The surface of the target that the binder covers is largely helical, with the edge of a strand and a short loop beside it. Greasy side chains, mainly methionine and phenylalanine, form its middle. Glutamines lie among them, and acidic residues, a lysine and a histidine lie toward the edges. The target is an ABM domain-containing protein from Gammaproteobacteria, and the binder is an antibody Fv, with one heavy-chain and one light-chain variable domain. The structures and the binding outcomes described here all come from a structure prediction model; none is measured.

Target sequence: MAILELVTFKLAAGISNTEFLAENEKLNNWVKSQPGFEYRALAQAEDGSWTDTVFWQNMENASAAQQSFGEEPSLQGMMKVIDMESVKVDHQQIHTMQAPA

Starting design, heavy-chain then light-chain: VH: QVQLVQSGAEVKKPGSSVKVSCKASGGTLSKHWIGWVRQAPGQGLEWVGSVFPSSGATNYARKFQGRVTITADKSSNIAYMELTSLRFEDTAVYYCARLERHEPKKTLKLPSLYIDVWGQGTTVTVSS VL: QSALTQPPSASGSPGQSVTISCTGTYNNIGNYNYVSWYQQHAGKVPKLMIFEDSTRPSGVPDRFSGSKSGNTASLTVSGLQAEDEADYYCSSSDAYFNLQVFGGGTKLTVL

This is the structural model for those sequences.
Amino acid sequence: MAILELVTFKLAAGISNTEFLAENEKLNNWVKSQPGFEYRALAQAEDGSWTDTVFWQNMENASAAQQSFGEEPSLQGMMKVIDMESVKVDHQQIHTMQAPA
Amino acid sequence: QVQLVQSGAEVKKPGSSVKVSCKASGGTLSKHWIGWVRQAPGQGLEWVGSVFPSSGATNYARKFQGRVTITADKSSNIAYMELTSLRFEDTAVYYCARLERHEPKKTLKLPSLYIDVWGQGTTVTVSS
Amino acid sequence: QSALTQPPSASGSPGQSVTISCTGTYNNIGNYNYVSWYQQHAGKVPKLMIFEDSTRPSGVPDRFSGSKSGNTASLTVSGLQAEDEADYYCSSSDAYFNLQVFGGGTKLTVL
């Protein structure tokens, strides 16, 4: 049962978009190797807040990736650039999904 | 059954550093986050931070960022917490803790960590 | 000080029930976060009493129960006994990175 993971957050005080996006490249490389990973989109709203949307094949895959994320040494820099107290996470069952041919 | 055995009491001067060890017996640390909790005299429990021994990944409470280093040697089953630039307010009992993860029964909730094993505590006294 | 608020003290007579509250926010209790409870007798190491809001580990008497509603978690001790006199701490972790947060503690006195 496919899952949409929705994460919203703000950057830590004094962190530029450029600094954050450098750490995001490491996250992109890591997430591509996670079991059940399907798609990811990272977006920023006009107020500067960020939304990270990830599609997983099932909830077991999403949960295992969340555990692996905290344990991954290459992602330690990401943890320093995000305001961790601002992070909100939600998991939703995907009923339909379409992509261009 | 897993036991966490900590190093002995320390008396330190302000401005110095302390390093406390925590050895696991009866099991391995490699699959668990190892955390540190302190308790000043007459005060409550305070989270310091944690390490995942297999990868060396760490998470520190904001209050201790820049002064604490938490490490682990998975081959010897020992975790360490080092606190630098000691102040009188750092006088406390320091506990190591093994964190466990239990999968919730509801399918859309992430599991969380809790402390299932505590070390005996190490008293650190900062005095001049 | 503490992100989770507990009353500093609670009391009851033997055989009564006592409930200790732990109030936080949406981000540290209400959303995904699970609450644990720890018992600490004077001079002793803390002991896990409840995890995942309401689950008792093996060996903890069933007179200890946990619940959560909104941003408030509760520990209830029924059939109060003298050995229940201790400090009680609630704890939560954030939903994503599992950083622990403790309440300030409640000193339970058995009269």

Residues are numbered sequentially along each chain as shown, not by an antibody scheme. In the starting design, heavy-chain Trp33, Phe52 and Ala57 pack around target Glu71, while heavy-chain Arg101 and Leu110 reach target Gln66 and its neighbors. Light-chain Tyr32 lies along target Val89 to His91, and light-chain Phe97 sits among target Phe69, Met79, Met84 and Val87.

## Step 1: heavy-chain W33N + R101Y

This step makes two heavy-chain mutations, W33N in CDR-H1 and R101Y in CDR-H3. Predicted binding is greatly reduced, and the running best remains the starting design. Before the change, Trp33 packs on target Gly70 and Glu71, while Arg101 hydrogen-bonds to target Gln66 and packs on Gln67. Afterward the model gives no reliable placement for either new side chain. The pair removes a large aromatic surface and a positive charge together, so the loss cannot be assigned to one mutation.

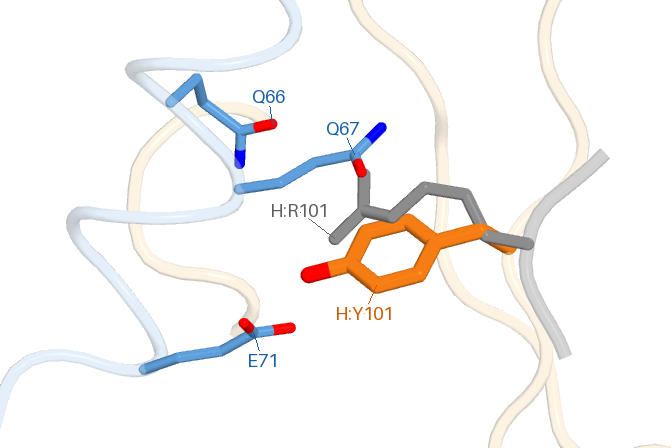
Close-up of heavy-chain R101Y near target Gln66, Gln67 and Glu71, with the old side chain in gray, the new one in orange and the target's residues in blue. Each close-up shows one of several predicted models, with close polar atoms joined by dashes; the text counts only contacts that most of the models share.

## Step 2: light-chain N27K

The mutation N27K, in light-chain CDR-L1, greatly reduces predicted binding, and the running best stays as it is. Asn27 makes only marginal contact with target Glu85 and Lys88. Lys27 has no dependable position in the model, so its contacts cannot be read. One plausible factor is repulsion between the new positive charge and target Lys88, although Glu85 close by could have attracted it.

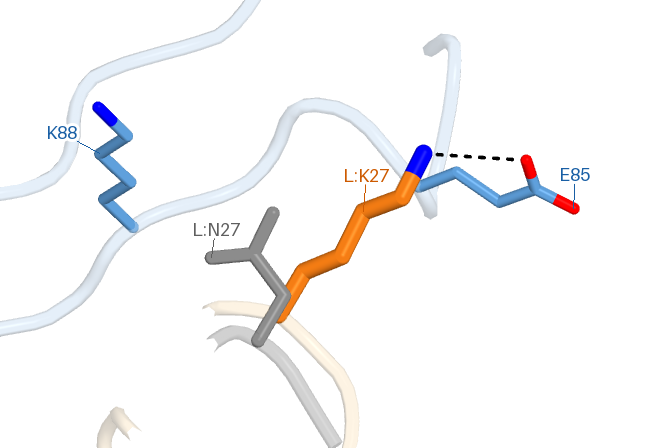
Close-up of light-chain N27K near target Glu85 and Lys88.

## Step 3: heavy-chain A57V

With A57V in heavy-chain CDR-H2, predicted binding is essentially unchanged, and the mutation is not carried forward. Ala57 packs on target Glu71; the larger Val57 also reaches Pro73 and Gln76. Against that, neighboring heavy-chain Thr58 loses its side-chain hydrogen bond to target Gln76. On the light chain, Tyr26 now packs on target Lys88, and the Asn27 side chain hydrogen-bonds to the backbone of Glu85. The extra greasy contact probably gains little because it comes at the expense of a polar one.

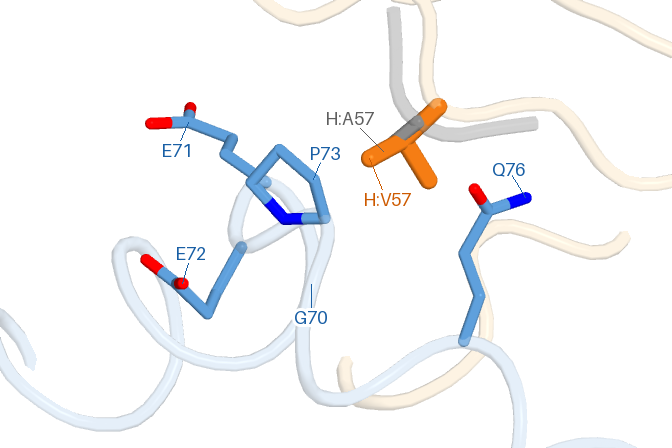
Close-up of heavy-chain A57V near target Gly70, Glu71, Glu72, Pro73 and Gln76.

## Step 4: light-chain N27Y + Y32E

Two CDR-L1 mutations are made together on the light chain, N27Y and Y32E. Predicted binding is improved, and both enter the running best. Tyr27 packs along target Glu85, Ser86, Val87 and Lys88, where Asn27 had made only slight contact. At position 32, Tyr packs on target Val89 and Asp90 and hydrogen-bonds to Asp90 and to the backbone of His91. Glu32 keeps that backbone bond, adds one to the His91 side chain, and packs on Val89 and His91. It also places a negative charge close to Asp90, which should count against it.

Elsewhere, heavy-chain Arg101 gains hydrogen bonds to the backbone of target Ser63 and to Gln67, and light-chain Tyr26 now packs on Lys88. The broader contact of Tyr27 may contribute, but this step does not separate the two mutations.

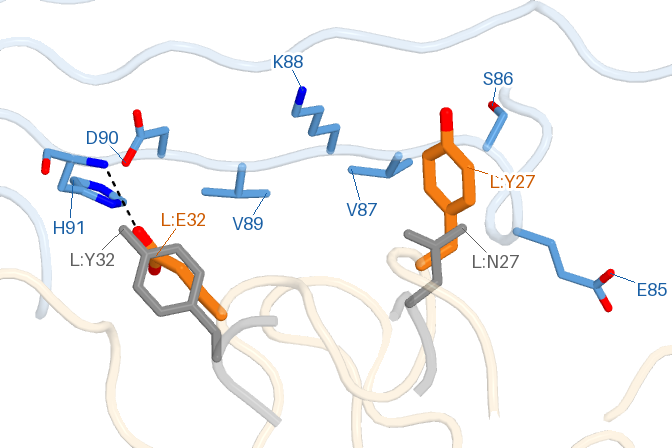
Close-up of light-chain N27Y and Y32E near target Glu85, Ser86, Val87, Lys88, Val89, Asp90 and His91.

## Step 5: heavy-chain E103T

E103T, in heavy-chain CDR-H3, leaves predicted binding about the same, so the running best keeps Glu103. That residue only grazes target Ser63, and Thr103 has no lasting contact with the target. Light-chain Phe97 also loses its packing on Val87. A side chain that contributes so little contact can probably be exchanged at little cost.

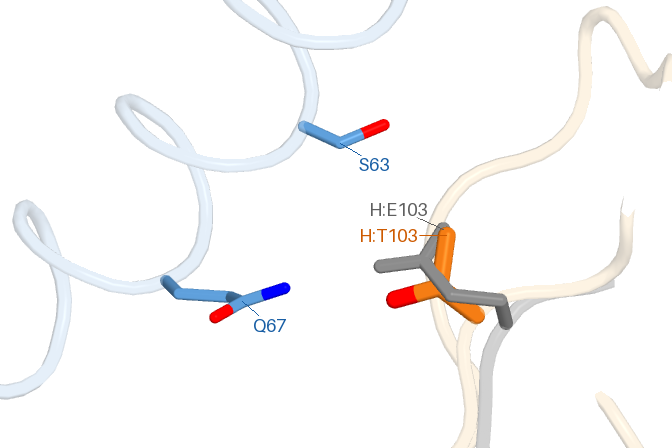
Close-up of heavy-chain E103T near target Ser63 and Gln67.

## Step 6: light-chain Y27D

The mutation Y27D returns to light-chain CDR-L1, and the modelled interaction gets weaker; Tyr27 is retained. Asp27 forms a salt bridge with target Lys88 and packs on it, but the contacts of Tyr27 with Glu85, Ser86 and Val87 disappear. Light-chain Tyr26 also leaves Lys88, and light-chain Asn31 loses its side-chain hydrogen bond to the backbone of Val87. The light-chain Tyr96 backbone gains a hydrogen bond to Gln66. One salt bridge seems not to repay the lost packing, and the acid also sits near target Glu85.

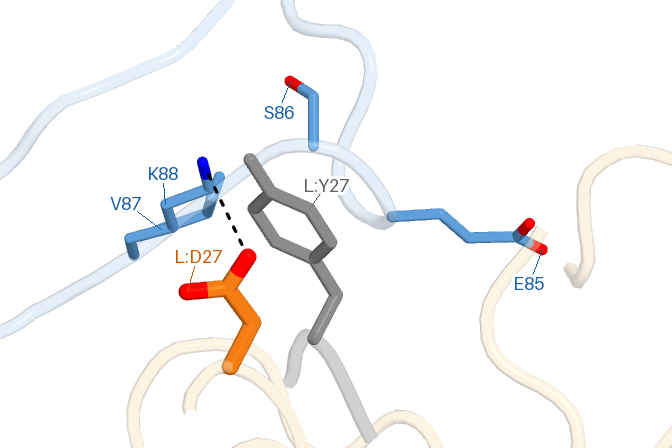
Close-up of light-chain Y27D near target Glu85, Ser86, Val87 and Lys88.

## Step 7: heavy-chain F52N

Predicted binding is greatly reduced by F52N in heavy-chain CDR-H2, and the running best keeps Phe52. The Phe52 ring packs on target Glu71. Asn52 is not placed reliably, so no replacement contact can be described. The likely problem is the exchange of a broad aromatic ring for a small polar group.

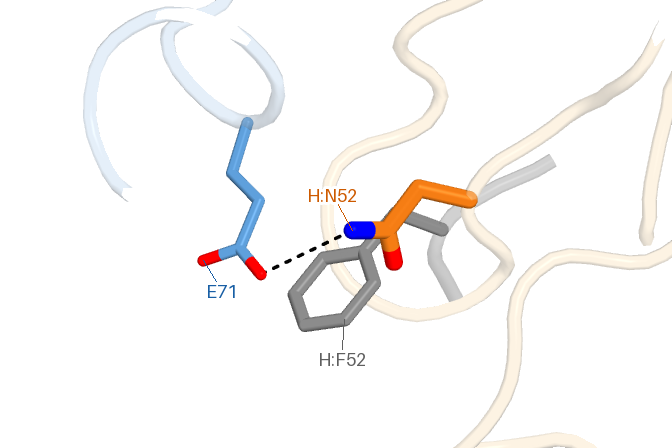
Close-up of heavy-chain F52N near target Glu71.

## Step 8: heavy-chain R101Q

R101Q tests heavy-chain CDR-H3 position 101 by itself. The modelled interaction gets far weaker, and Arg101 stays. In the running best, its side chain hydrogen-bonds to target Gln66, Gln67 and the backbone of Ser63, and it packs on Gln67. The model does not settle on a position for Gln101. Glutamine can still form hydrogen bonds, but it is shorter and uncharged, so it may be unable to cover the same group of partners.

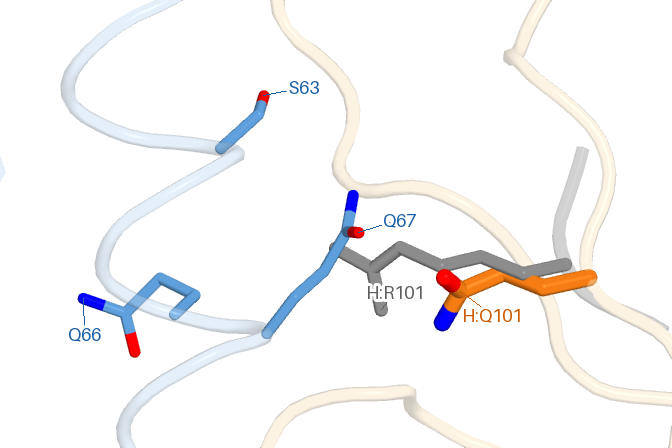
Close-up of heavy-chain R101Q near target Ser63, Gln66 and Gln67.

## Step 9: light-chain Y26P + F97Y

This step joins Y26P in CDR-L1 with F97Y in CDR-L3, both on the light chain. Predicted binding falls sharply, and neither mutation is kept. Tyr26 packs on target Lys88, and Phe97 packs on Met79, Met84 and Val87. Neither replacement has a trustworthy position. Proline removes an aromatic ring and stiffens the loop, while tyrosine brings a polar hydroxyl to a greasy patch; either could be harmful, and the pair does not show which is.

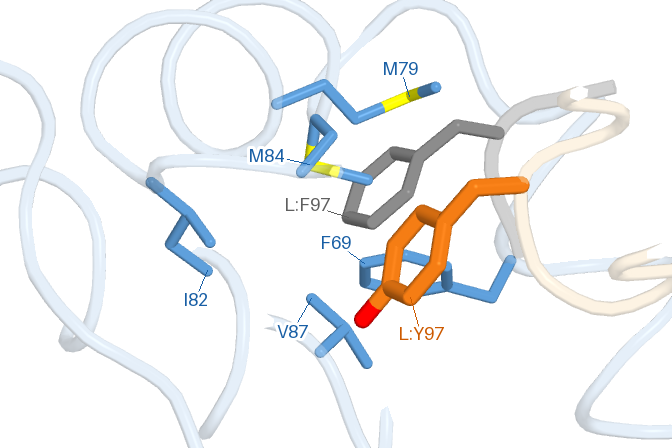
Close-up of light-chain F97Y near target Phe69, Met79, Ile82, Met84 and Val87.

## Step 10: heavy-chain W33H

The mutation W33H, in heavy-chain CDR-H1, improves predicted binding and joins the running best. Trp33 packs on target Gly70 and Glu71; His33 keeps only the Gly70 contact. Other heavy-chain contacts appear: Ala57 packs on Pro73, Asn59 packs on Met79, and the Pro111 backbone hydrogen-bonds to Gln66. Light-chain Phe97 loses its contact with Val87. A smaller aromatic ring may let the neighboring loops sit closer, though the contacts do not prove it.

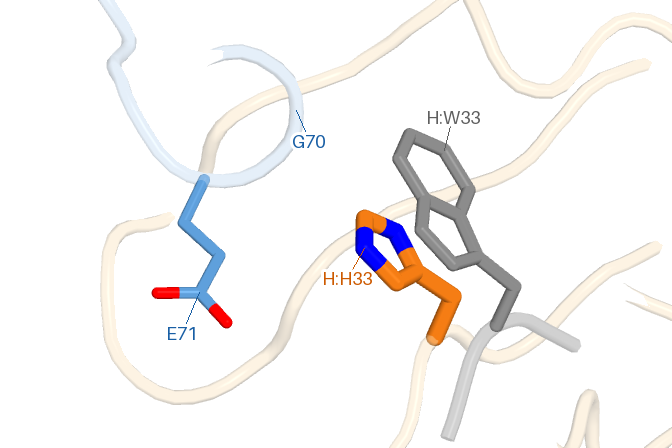
Close-up of heavy-chain W33H near target Gly70 and Glu71.

## Step 11: heavy-chain A57M

A57M revisits heavy-chain CDR-H2, and predicted binding is about the same; Ala57 remains. Ala57 packs on target Glu71 and Pro73, whereas Met57 packs on Leu75, Gln76 and Met79. On the light chain, Glu32 now packs on Asp90 and Phe97 on Ile82, while Tyr27 loses Glu85 and Val87 and Asp94 loses Met84. The longer greasy side chain finds greasy partners, but this gain is probably offset by the contacts lost elsewhere.

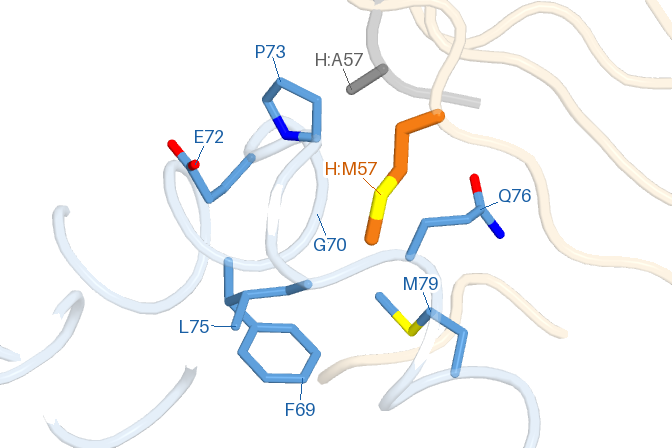
Close-up of heavy-chain A57M near target Phe69, Gly70, Glu72, Pro73, Leu75, Gln76 and Met79.

## Step 12: heavy-chain P111S

With P111S in heavy-chain CDR-H3, the modelled interaction gets stronger, and Ser111 enters the running best. The backbone at position 111 hydrogen-bonds to target Gln66 before and after the change, and Ser111 adds a side-chain hydrogen bond to the same residue. In exchange, heavy-chain Arg101 loses its hydrogen bonds to the side chain and backbone of Ser63, and heavy-chain Leu110 no longer packs on Ser63. The added polar partner for Gln66 is a reasonable explanation for the gain.

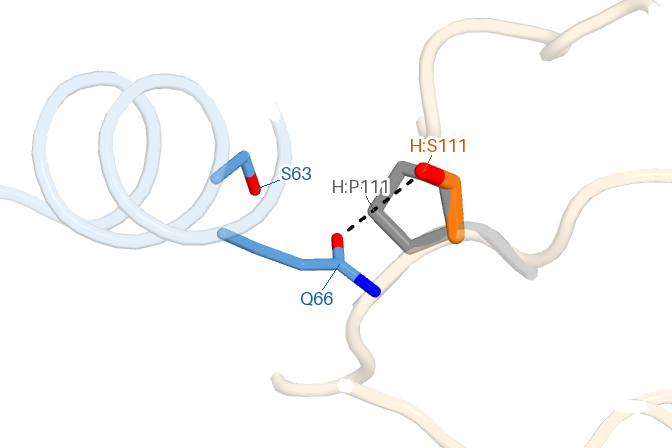
Close-up of heavy-chain P111S near target Ser63 and Gln66.

## Step 13: light-chain Y27N

Y27N restores the original residue in light-chain CDR-L1, now beside Glu32. Predicted binding is unchanged to within a small margin, and the running best keeps Tyr27. Asn27 still packs on target Glu85, Ser86, Val87 and Lys88, and its side chain hydrogen-bonds to the backbone of Glu85. Light-chain Asn31 loses its hydrogen bond to the backbone of Val87. Asparagine probably holds its own here because it keeps the whole stretch of contact without adding charge.

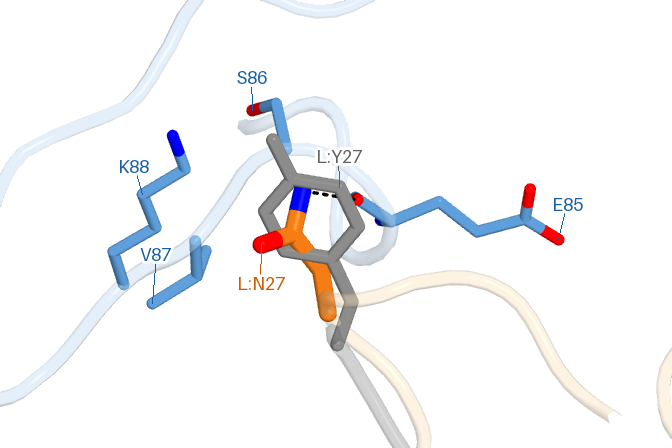
Close-up of light-chain Y27N near target Glu85, Ser86, Val87 and Lys88.

## Step 14: light-chain F97I

F97I, in light-chain CDR-L3, causes a large drop in predicted binding, and Phe97 stays. Phe97 packs on target Phe69, Met78, Met79 and Met84; Ile97 keeps all but Met78. On the heavy chain, His33 loses Gly70, Arg101 loses its hydrogen bond to Gln66, and Leu108 loses Gln92. Isoleucine is greasy but smaller and not aromatic, so it may fill the patch less well. The local contacts alone do not explain so large a drop.

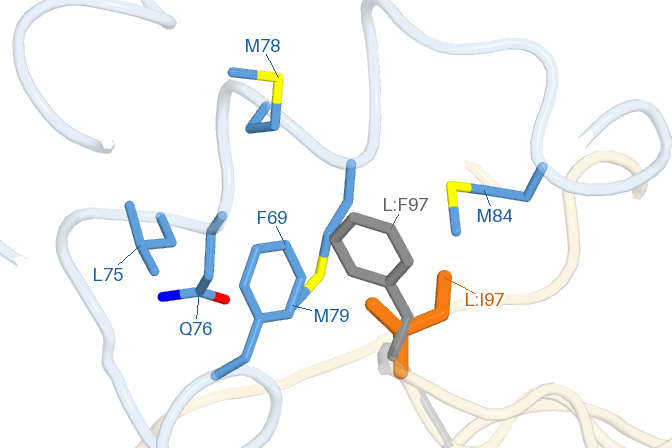
Close-up of light-chain F97I near target Phe69, Leu75, Gln76, Met78, Met79 and Met84.

## Step 15: light-chain E32Q

The mutation E32Q, in light-chain CDR-L1, leaves predicted binding about level, and Glu32 is retained. Glu32 packs on target Val89 and hydrogen-bonds to the side chain and backbone of His91, with its charge close to that of Asp90. Gln32 gives up those contacts and hydrogen-bonds to the backbone of Val89 instead; light-chain Asn31 also loses its bond to the Val87 backbone. Relief from the like charge at Asp90 may balance the lost contacts.

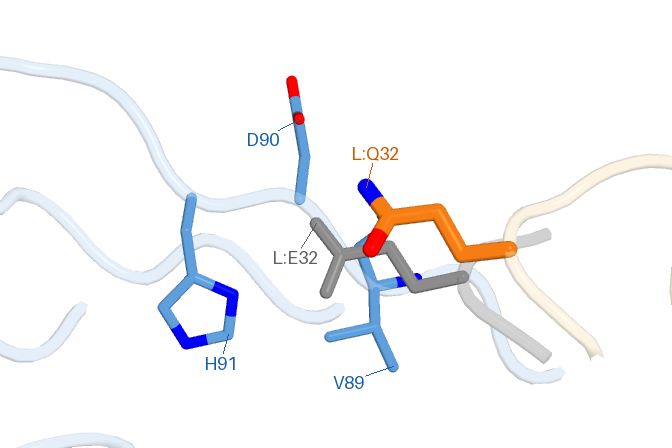
Close-up of light-chain E32Q near target Val89, Asp90 and His91.

## The overall best

The overall best is the running best from step 12. It carries heavy-chain W33H and P111S with light-chain N27Y and Y32E, and its predicted binding is far better than that of the starting design.

Final design, heavy-chain then light-chain: VH: QVQLVQSGAEVKKPGSSVKVSCKASGGTLSKHHIGWVRQAPGQGLEWVGSVFPSSGATNYARKFQGRVTITADKSSNIAYMELTSLRFEDTAVYYCARLERHEPKKTLKLSSLYIDVWGQGTTVTVSS VL: QSALTQPPSASGSPGQSVTISCTGTYYNIGNENYVSWYQQHAGKVPKLMIFEDSTRPSGVPDRFSGSKSGNTASLTVSGLQAEDEADYYCSSSDAYFNLQVFGGGTKLTVL

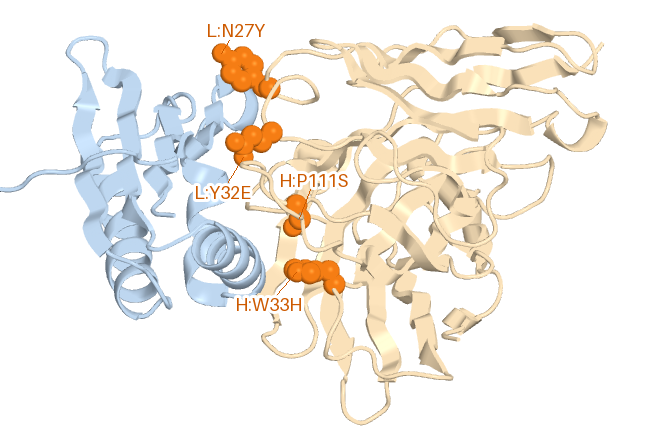
The whole final complex, with the target in pale blue, the binder in pale orange and the side chains that differ from the starting design as orange spheres.

## What this target wants from a binder

The predictions favor an aromatic anchor in the greasy patch formed by target Phe69, Met78, Met79 and Met84. Light-chain Phe97 fills this role, and isoleucine is a poor substitute; tyrosine also fails, but only alongside Y26P. Heavy-chain Phe52 is a second anchor, against target Glu71, and small, polar asparagine is to be avoided there.

Target Gln66 calls for polar partners. Heavy-chain Arg101 is best kept, since glutamine alone is heavily penalized, and Ser111 is favored over proline. At heavy-chain position 33, histidine is favored over tryptophan, while asparagine is tested only together with the loss of Arg101.

Along target Glu85 to Lys88, light-chain position 27 favors an uncharged side chain that lies across the whole stretch. Tyrosine and asparagine are about equal beside Glu32, whereas aspartate there, and lysine in the starting design, are unfavorable. Near target Asp90 and His91, light-chain position 32 accepts glutamate or glutamine about equally. The gain from N27Y + Y32E therefore belongs to the pair, with neither mutation shown to be its source.

Heavy-chain positions 57 and 103 look tolerant: larger greasy residues at 57 and threonine at 103 change little, so they offer less than protecting the aromatic anchors and Arg101.